Antibody Fv variants against a HicA family toxin

How do you grip a loop made of methionine, leucine and two glycines? It offers greasy side chains and bare backbone, with charged residues on the surface nearby. That is the problem at this site on a type II toxin-antitoxin system HicA family toxin. All structures and effects described here are computed predictions, plausible but untested by experiment.

Target: MSTLTIDAGELTAAEIIDALEDGQRVVVRLEMLGGVHEVTLRHDGTTYYCDTPTTLHKHDSADEMRTCIERMGYGRD

Starting Fv: VH: QITLKESGPTLVKPTQTLTLTCTVSGFSLTDYSVHWIRQPPGKALEWLGVIYDDDKIYYNAAFMSRLTITKDNSKNQVVLTMNNMDPVDTATYYCARNDKHSHPIAYWGQGTLVTVSS VL: DIQMTQSPSSLSASVGDRVTITCKASQDIYIFLAWYQQKPGKAPKLLIYDASSRQTGVPDRFSGSGYGTDFTFTISSLQPEDIATYFCQQYKGIPGTFGQGTKLEIK

Structure prediction before any mutation:
């Protein structure tokens, strides 16, 4: 399993989902208050996961995951 | 128990330098960030700056020319220094800690009122 | 700086009422917004983080929603102990700006 590390906004939501569906783990680096945080995105074949420092979010479809990626600011607009 | 306590002078004259010490217990400064925030009487909270567990420091640009934050991990202390105090700087000063792996400030000191007056 | 415009600045309501307070950000802050309660003479207390997540120990009558620039804080059934000033704070960008507050009173 390969890991792709990106800065928030480096890839579109579609590109991120393509990587997840190809079996990659995507680590997104977010800058908040000048600090850098990492969020891990993954897909286990059934469920999409957004593993944040405080909460694990689960999504049953690519459309739901796309919405999460967009609202959380992980993807390029 | 997580605690933060601000200490230092309560009265400062205009042009003097304010030094406040935040003494922490119940956690390590190598694991958490500490923020400084102030609240002028009857007004909104103002974020002053943060020192991170890895010693990176970020300041509010409005105060950056007169503000210094330092820390001593072994003494459990974070120090705020603000030069050239003015009566408009009268406020309650807080130090506060984030949650681990999160940016929201969750634990606050009791605050200390600093009055800047002739 | 990211400006946080909070409304209303004051609010009077009866016990049992639904109370709604809003914050609007001057630019997209995604979900990175917190709500605080501050009682007279006390430091703020964190209630809601990441727009909608309730901090541990906070009663479920407190909730938050929104993303992007428009955020809402709700008390579903006002209780006497909820008299306080409520603030939002964005923590996407530096400085971590606060709203000016909403003073909540019981009538």
């Amino acid at each position: 399993m390969s890991t792709l590390t990106i800065d928030a906004g480096e890839l579109t939501a579609a590109e991120i989902i393509d990587a997840l569906e190809d079996g990659q783990r995507v680590v997104v680096r977010l800058e908040m208050l000048g600090g850098v945080h990492e969020v891990t995105l993954r897909h286990d074949g059934t469920t999409y996961y957004c593993d944040t420092p405080t909460t694990l979010h689960k999504h049953d479809s690519a459309d739901e995951m796309r919405t999460c990626i967009e609202r959380m600011g992980y993807g390029r607009d | 128990q997580i605690t933060l306590k601000e200490s230092g002078p309560t009265l400062v004259k205009p042009t003097q330098t304010l030094t406040l010490t935040c003494t922490v217990s119940g956690f390590s400064l190598t694991d958490y960030s500490v923020h400084w925030i102030r609240q002028p009487p009857g007004k909104a909270l103002e974020w002053l700056g943060v020192i991170y567990d890895d010693d990176k420091i970020y300041y509010n640009a409005a105060f950056m020319s007169r503000l210094t934050i330092t820390k001593d991990n072994s003494k459990n202390q974070v120090v705020l220094t603000m030069n050239n105090m003015d009566p408009v700087d009268t406020a309650t000063y807080y130090c506060a800690r984030n949650d681990k792996h999160s940016h929201p400030i969750a634990y606050w000191g009791q605050g200390t009122l600093v009055t800047v007056s002739s | 700086d990211i400006q946080m415009t909070q409304s209303p600045s004051s609010l009077s309501a009866s016990v049992g009422d639904r109370v709604t307070i809003t914050c609007k950000a001057s630019q997209d802050i995604y979900i990175f917004l917190a709500w605080y309660q501050q009682k007279p003479g006390k430091a703020p207390k964190l209630l809601i983080y990441d727009a909608s997540s309730r901090q541990t120990g906070v009663p479920d009558r407190f909730s938050g929603s929104g993303y992007g620039t428009d955020f809402t804080f709700t008390i579903s059934s006002l209780q006497p102990e909820d008299i306080a000033t409520y603030f939002c704070q964005q923590y996407k960008g530096i400085p971590g700006t606060f709203g000016q507050g909403t003073k909540l009173e019981i009538k």

H: and L: mark the antibody's heavy and light chains, and target residues have no prefix. Numbering is sequential along each chain. Each variant is built on and compared with the reference, the best design so far, which is initially the starting Fv.

1. L:Y30→E replaces a CDR-L1 tyrosine that lies against R71, M72 and G73 at the end of a target helix. The variant is predicted to bind much more weakly. It has no reliable pose, which suggests that a possible charge pair with R71 cannot replace the ring's broad surface.

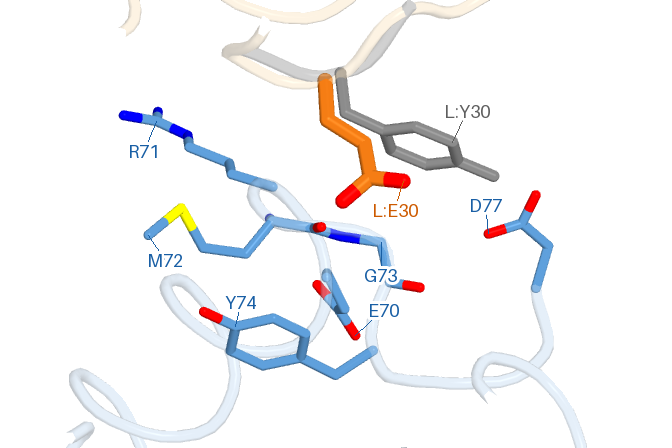
L:Y30→E overlaid on the reference pose near R71, M72 and G73, with the old side chain gray, the new one orange and target residues blue. The close-ups each come from a single predicted structure, whose polar contacts are dashed; the text goes by what most predictions agree on, which may be fewer bonds.

2. L:G96→V adds a branched side chain in CDR-L3, where glycine only grazes L33. The predicted effect is strongly negative. The model cannot place the antibody with confidence; valine may be too bulky here, or the loop may need glycine's backbone freedom.

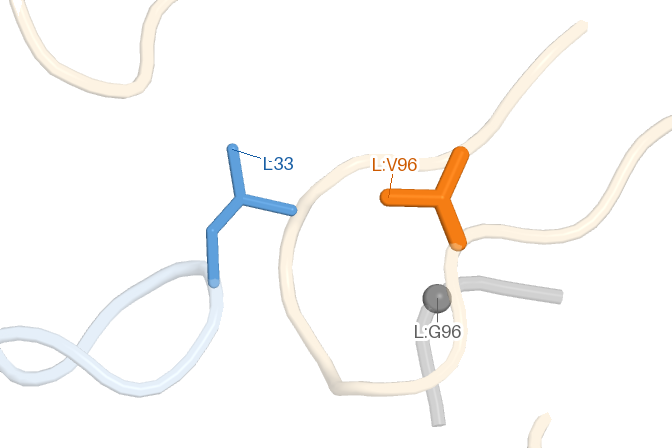
L:G96→V beside target L33.

3. H:H101→E changes a CDR-H3 residue resting on P53, and L:Y30→M changes the tyrosine covering R71, M72 and G73. This is a far poorer predicted binder, with no dependable pose. Loss of the ring would fit variant 1, but the new glutamate could also contribute.

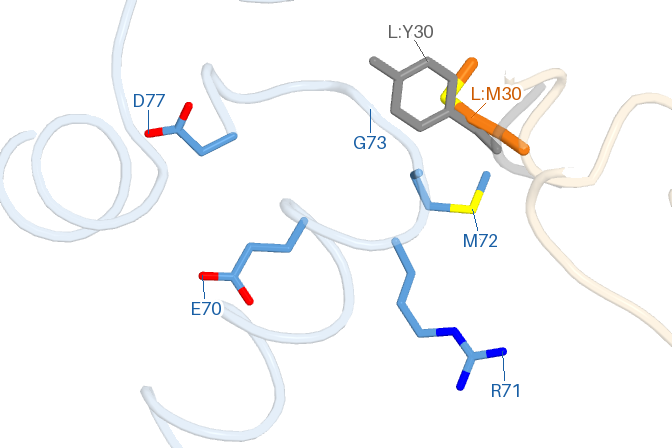
L:Y30→M near target R71, M72 and G73.

4. H:V50→R in CDR-H2 and L:G96→H enlarge two residues that lightly brush L33. The modelled interface deteriorates sharply, leaving the pose uncertain. Large polar groups probably crowd the space around the leucine, though their separate effects are unknown.

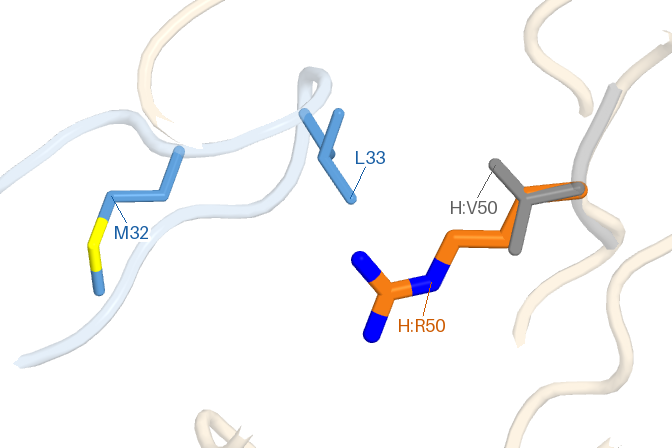
H:V50→R overlaid on the reference pose near M32 and L33.

5. H:Y58→T shortens a CDR-H2 residue that touches G34 and hydrogen-bonds to its backbone, while L:F32→N replaces a CDR-L1 ring lying on M32. Together they are predicted to be severely damaging. No clear pose emerges. Asparagine seems a poor partner for methionine, but either lost ring could be responsible.

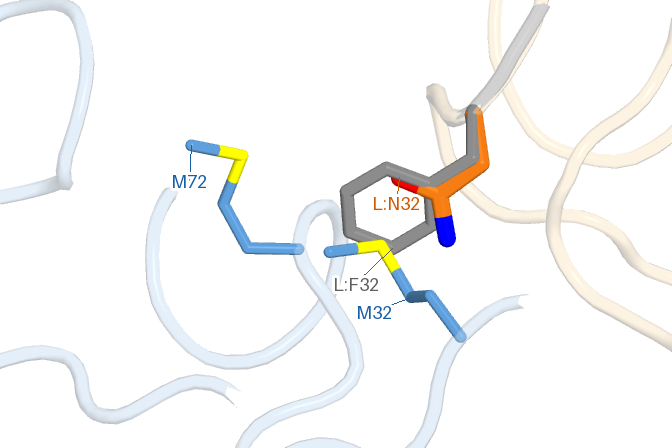
L:F32→N overlaid on the reference pose near M32 and M72.

6. L:K92→N alters a CDR-L3 lysine that hydrogen-bonds to the E31 backbone and pairs its own backbone with that of L33. Predicted binding is much weaker, and the complex is poorly defined. Asparagine may lack the reach or positive charge that suits the region around E31.

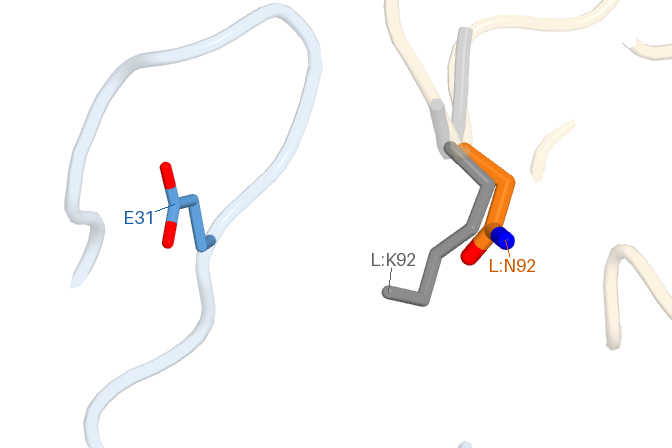
L:K92→N beside target E31.

7. L:F32→Y adds a hydroxyl to the ring on M32, and L:K92→R exchanges the lysine bonded to E31 and L33. The variant is predicted to bind much more tightly and becomes the reference. The tyrosine contacts L30, M32 and M72 and hydrogen-bonds to the M72 backbone. Arginine keeps the E31 bond but not the L33 bond, while H:Y58 loses its bond to G34 and L:I94 its packing there. The tyrosine's wider coverage plausibly outweighs these losses, although neither substitution is tested alone.

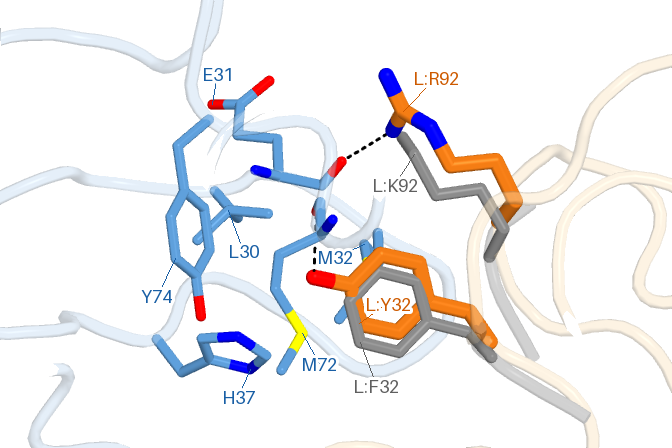
L:F32→Y and L:K92→R among target L30, E31, M32 and M72.

8. L:R92→E reverses the charge of the residue bonded to the E31 backbone, and L:I94→T changes a CDR-L3 residue now just skimming L33. The predicted effect is heavily negative, with no trustworthy pose. Repulsion from E31 is a reasonable guess, though losing hydrophobic surface beside L33 may matter too.

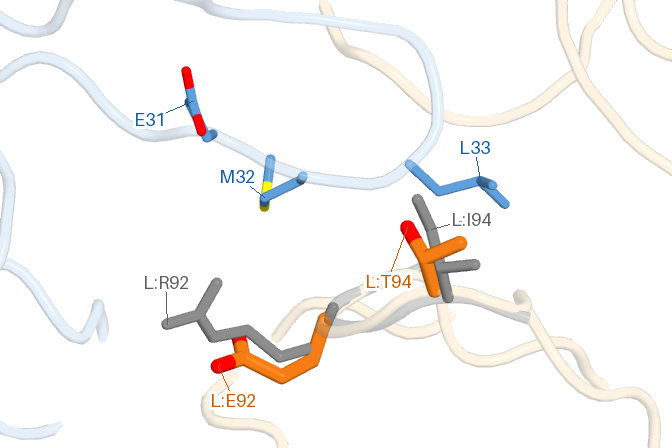
L:R92→E and L:I94→T overlaid on the reference pose near E31, M32 and L33.

9. L:I31→K puts a charge in place of the CDR-L1 isoleucine against M72. The result is a much poorer predicted binder. Lysine still touches M72, so the contacts do not explain the drop; a positive charge near R71 may be the cost.

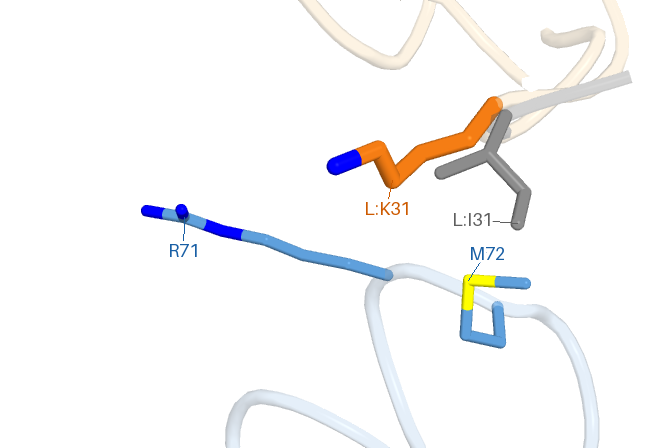
L:I31→K beside target R71 and M72.

10. L:I31→L moves the branch point of the same side chain on M72. This variant is predicted to bind more weakly. The M72 contact survives, so the cause is presumably subtler, such as how isoleucine's β-branch shapes the loop.

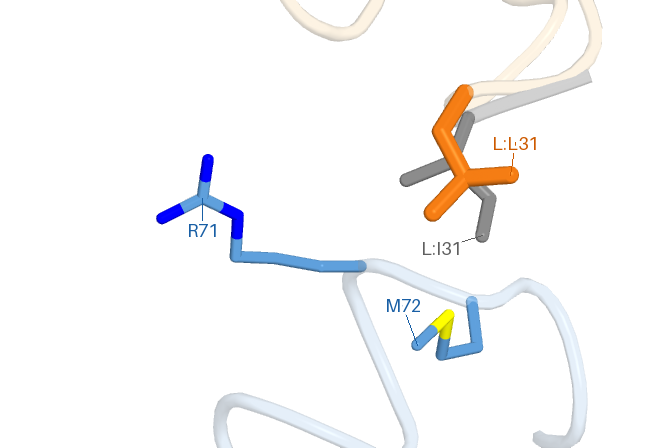
L:I31→L beside target R71 and M72.

11. H:Y52→T removes a CDR-H2 ring that covers G34 and G35 and hydrogen-bonds to the M32 and G35 backbones. It comes with L:Y91→W, at a CDR-L3 residue holding L33 through packing and a backbone bond. The modelled interface deteriorates. Tryptophan keeps both L33 interactions and adds M32, and H:V50 now meets G34, but threonine hardly reaches G34. The gains apparently fail to repay the lost tyrosine contacts, though the two effects are not separated.

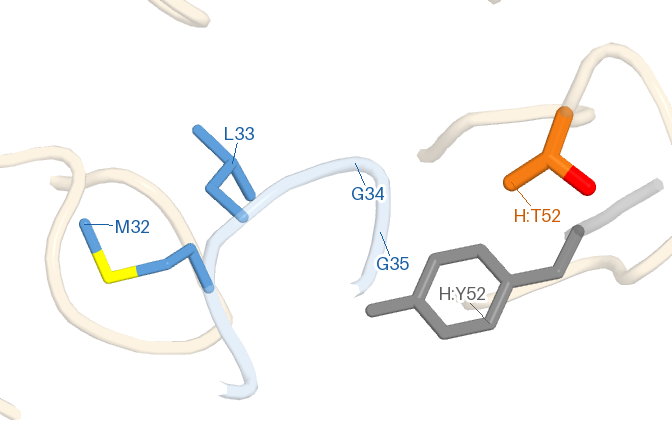
H:Y52→T beside target M32, L33, G34 and G35.

12. L:Y32→W enlarges the ring that contacts L30, M32 and M72 and bonds to the M72 backbone. The substitution is predicted to be advantageous and is carried forward. Tryptophan retains all of this and reaches H37, while L:I31 gains a backbone-to-backbone hydrogen bond with R71. The indole probably fills the hydrophobic patch better while still offering a hydrogen-bond donor.

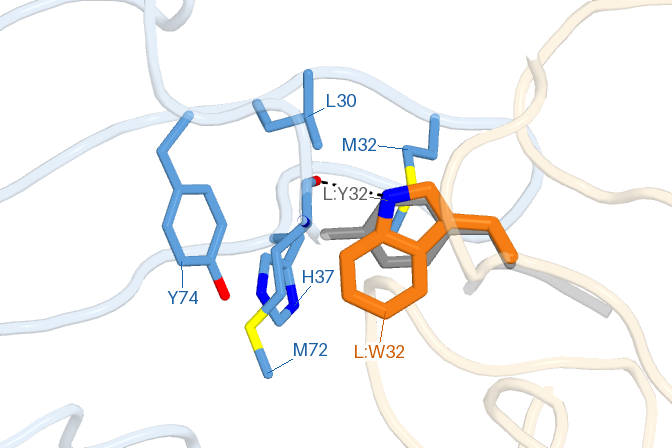
L:Y32→W among target L30, M32, H37 and M72.

13. H:S33→R lengthens a CDR-H1 residue in marginal contact with G34. Binding is expected to be far weaker. The model settles on no firm pose, perhaps because arginine has no room beside the target's glycine loop.

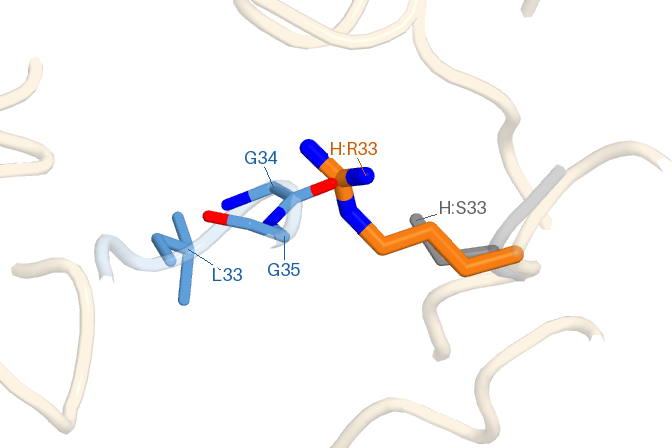
H:S33→R overlaid on the reference pose near L33, G34 and G35.

14. L:W32→M puts a flexible chain in place of the indole spanning L30, M32, H37 and M72. The change is predicted to be very damaging, and the pose becomes unreliable. Methionine has neither a flat face nor a side-chain donor for the M72 backbone, so hydrophobicity alone seems insufficient.

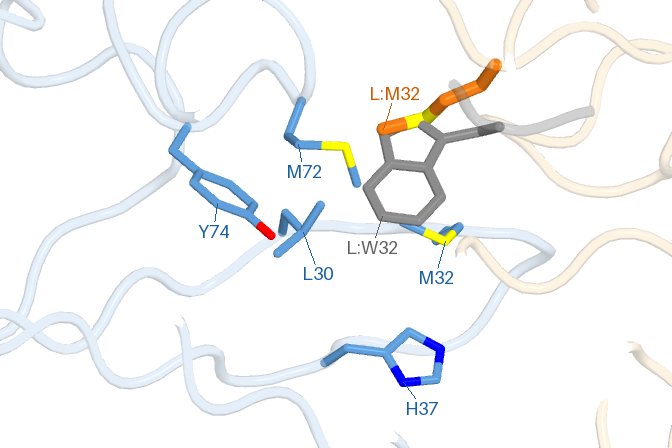
L:W32→M among target L30, M32, H37 and M72.

15. H:S102→L enlarges a CDR-H3 serine that skims M32 and G34 to V36, and L:W32→Y shrinks the ring on L30, M32, H37 and M72. The predicted effect is negative. Leucine settles against M32 and H37, but tyrosine gives up H37, and L:Y91 loses its backbone bond to L33. Given variant 12, the smaller ring likely imposes a cost that leucine does not recover.

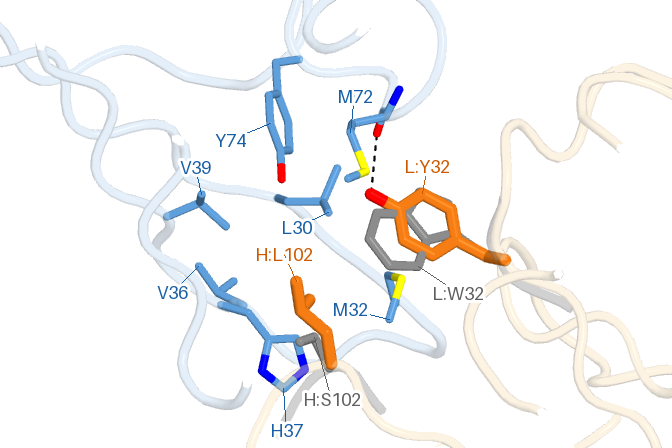
L:W32→Y and H:S102→L near target L30, M32, H37 and M72.

16. L:I31→L is now made next to L:W32, where isoleucine touches both R71 and M72 and shares a backbone bond with R71. The variant is predicted to bind far more weakly. Leucine keeps only the M72 contact. The penalty exceeds that in variant 10, possibly because there are now R71 interactions to lose.

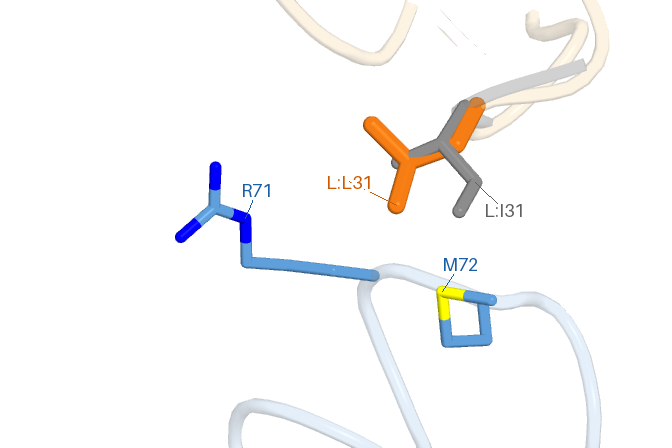
L:I31→L with target R71 and M72.

17. H:Y58→K replaces a tyrosine that has no persistent target contact in the current reference. The modelled interface improves, and this variant becomes the reference. Lysine makes no lasting contact either, although L:R92 gains packing against L30. The contacts offer no direct explanation; longer-range attraction to E31 is one possibility.

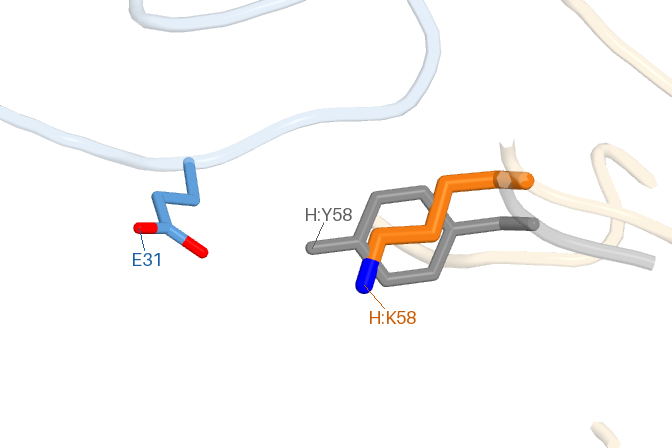
H:Y58→K with target E31.

Variant 17 is the best overall. It carries H:Y58→K, L:F32→W and L:K92→R, and is a far better predicted binder than the start, with a confidently modelled interface.

Final Fv: VH: QITLKESGPTLVKPTQTLTLTCTVSGFSLTDYSVHWIRQPPGKALEWLGVIYDDDKIKYNAAFMSRLTITKDNSKNQVVLTMNNMDPVDTATYYCARNDKHSHPIAYWGQGTLVTVSS VL: DIQMTQSPSSLSASVGDRVTITCKASQDIYIWLAWYQQKPGKAPKLLIYDASSRQTGVPDRFSGSGYGTDFTFTISSLQPEDIATYFCQQYRGIPGTFGQGTKLEIK

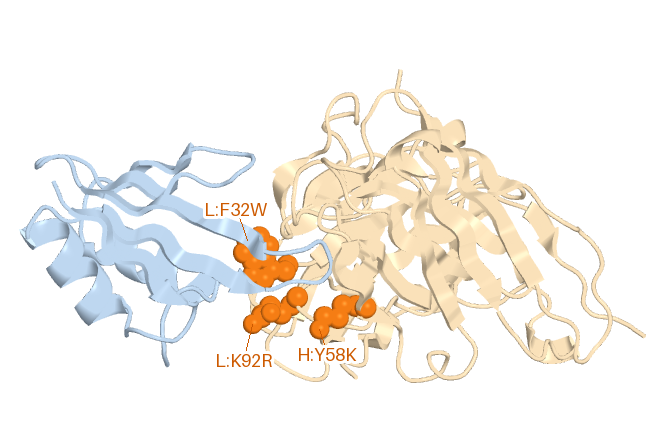
The final complex, with the target pale blue, the antibody pale orange and side chains that differ from the start as orange spheres.

For this target, the predictions favor a large aromatic with a hydrogen-bond donor at L:32, where tryptophan covers L30, M32, H37 and M72. Beside it, they favor aromatic L:Y30 and β-branched L:I31 against the helix end, and a long, positive side chain at L:92 near E31.

In the final model, L33 is surrounded by H:H35, H:W47, L:Y91 and L:I94, with its backbone held by L:Y91 and H:Y52. The H:Y52 ring covers the two glycines, while CDR-H3 meets H37 and T54. Outside the direct contacts, lysine is preferred to tyrosine at H:58.

The predictions argue against adding bulk at L:G96 or H:S33, removing the CDR-L1 rings, or putting a short neutral or acidic residue at L:92. They also disfavor replacing L:I31, even with something as similar as leucine.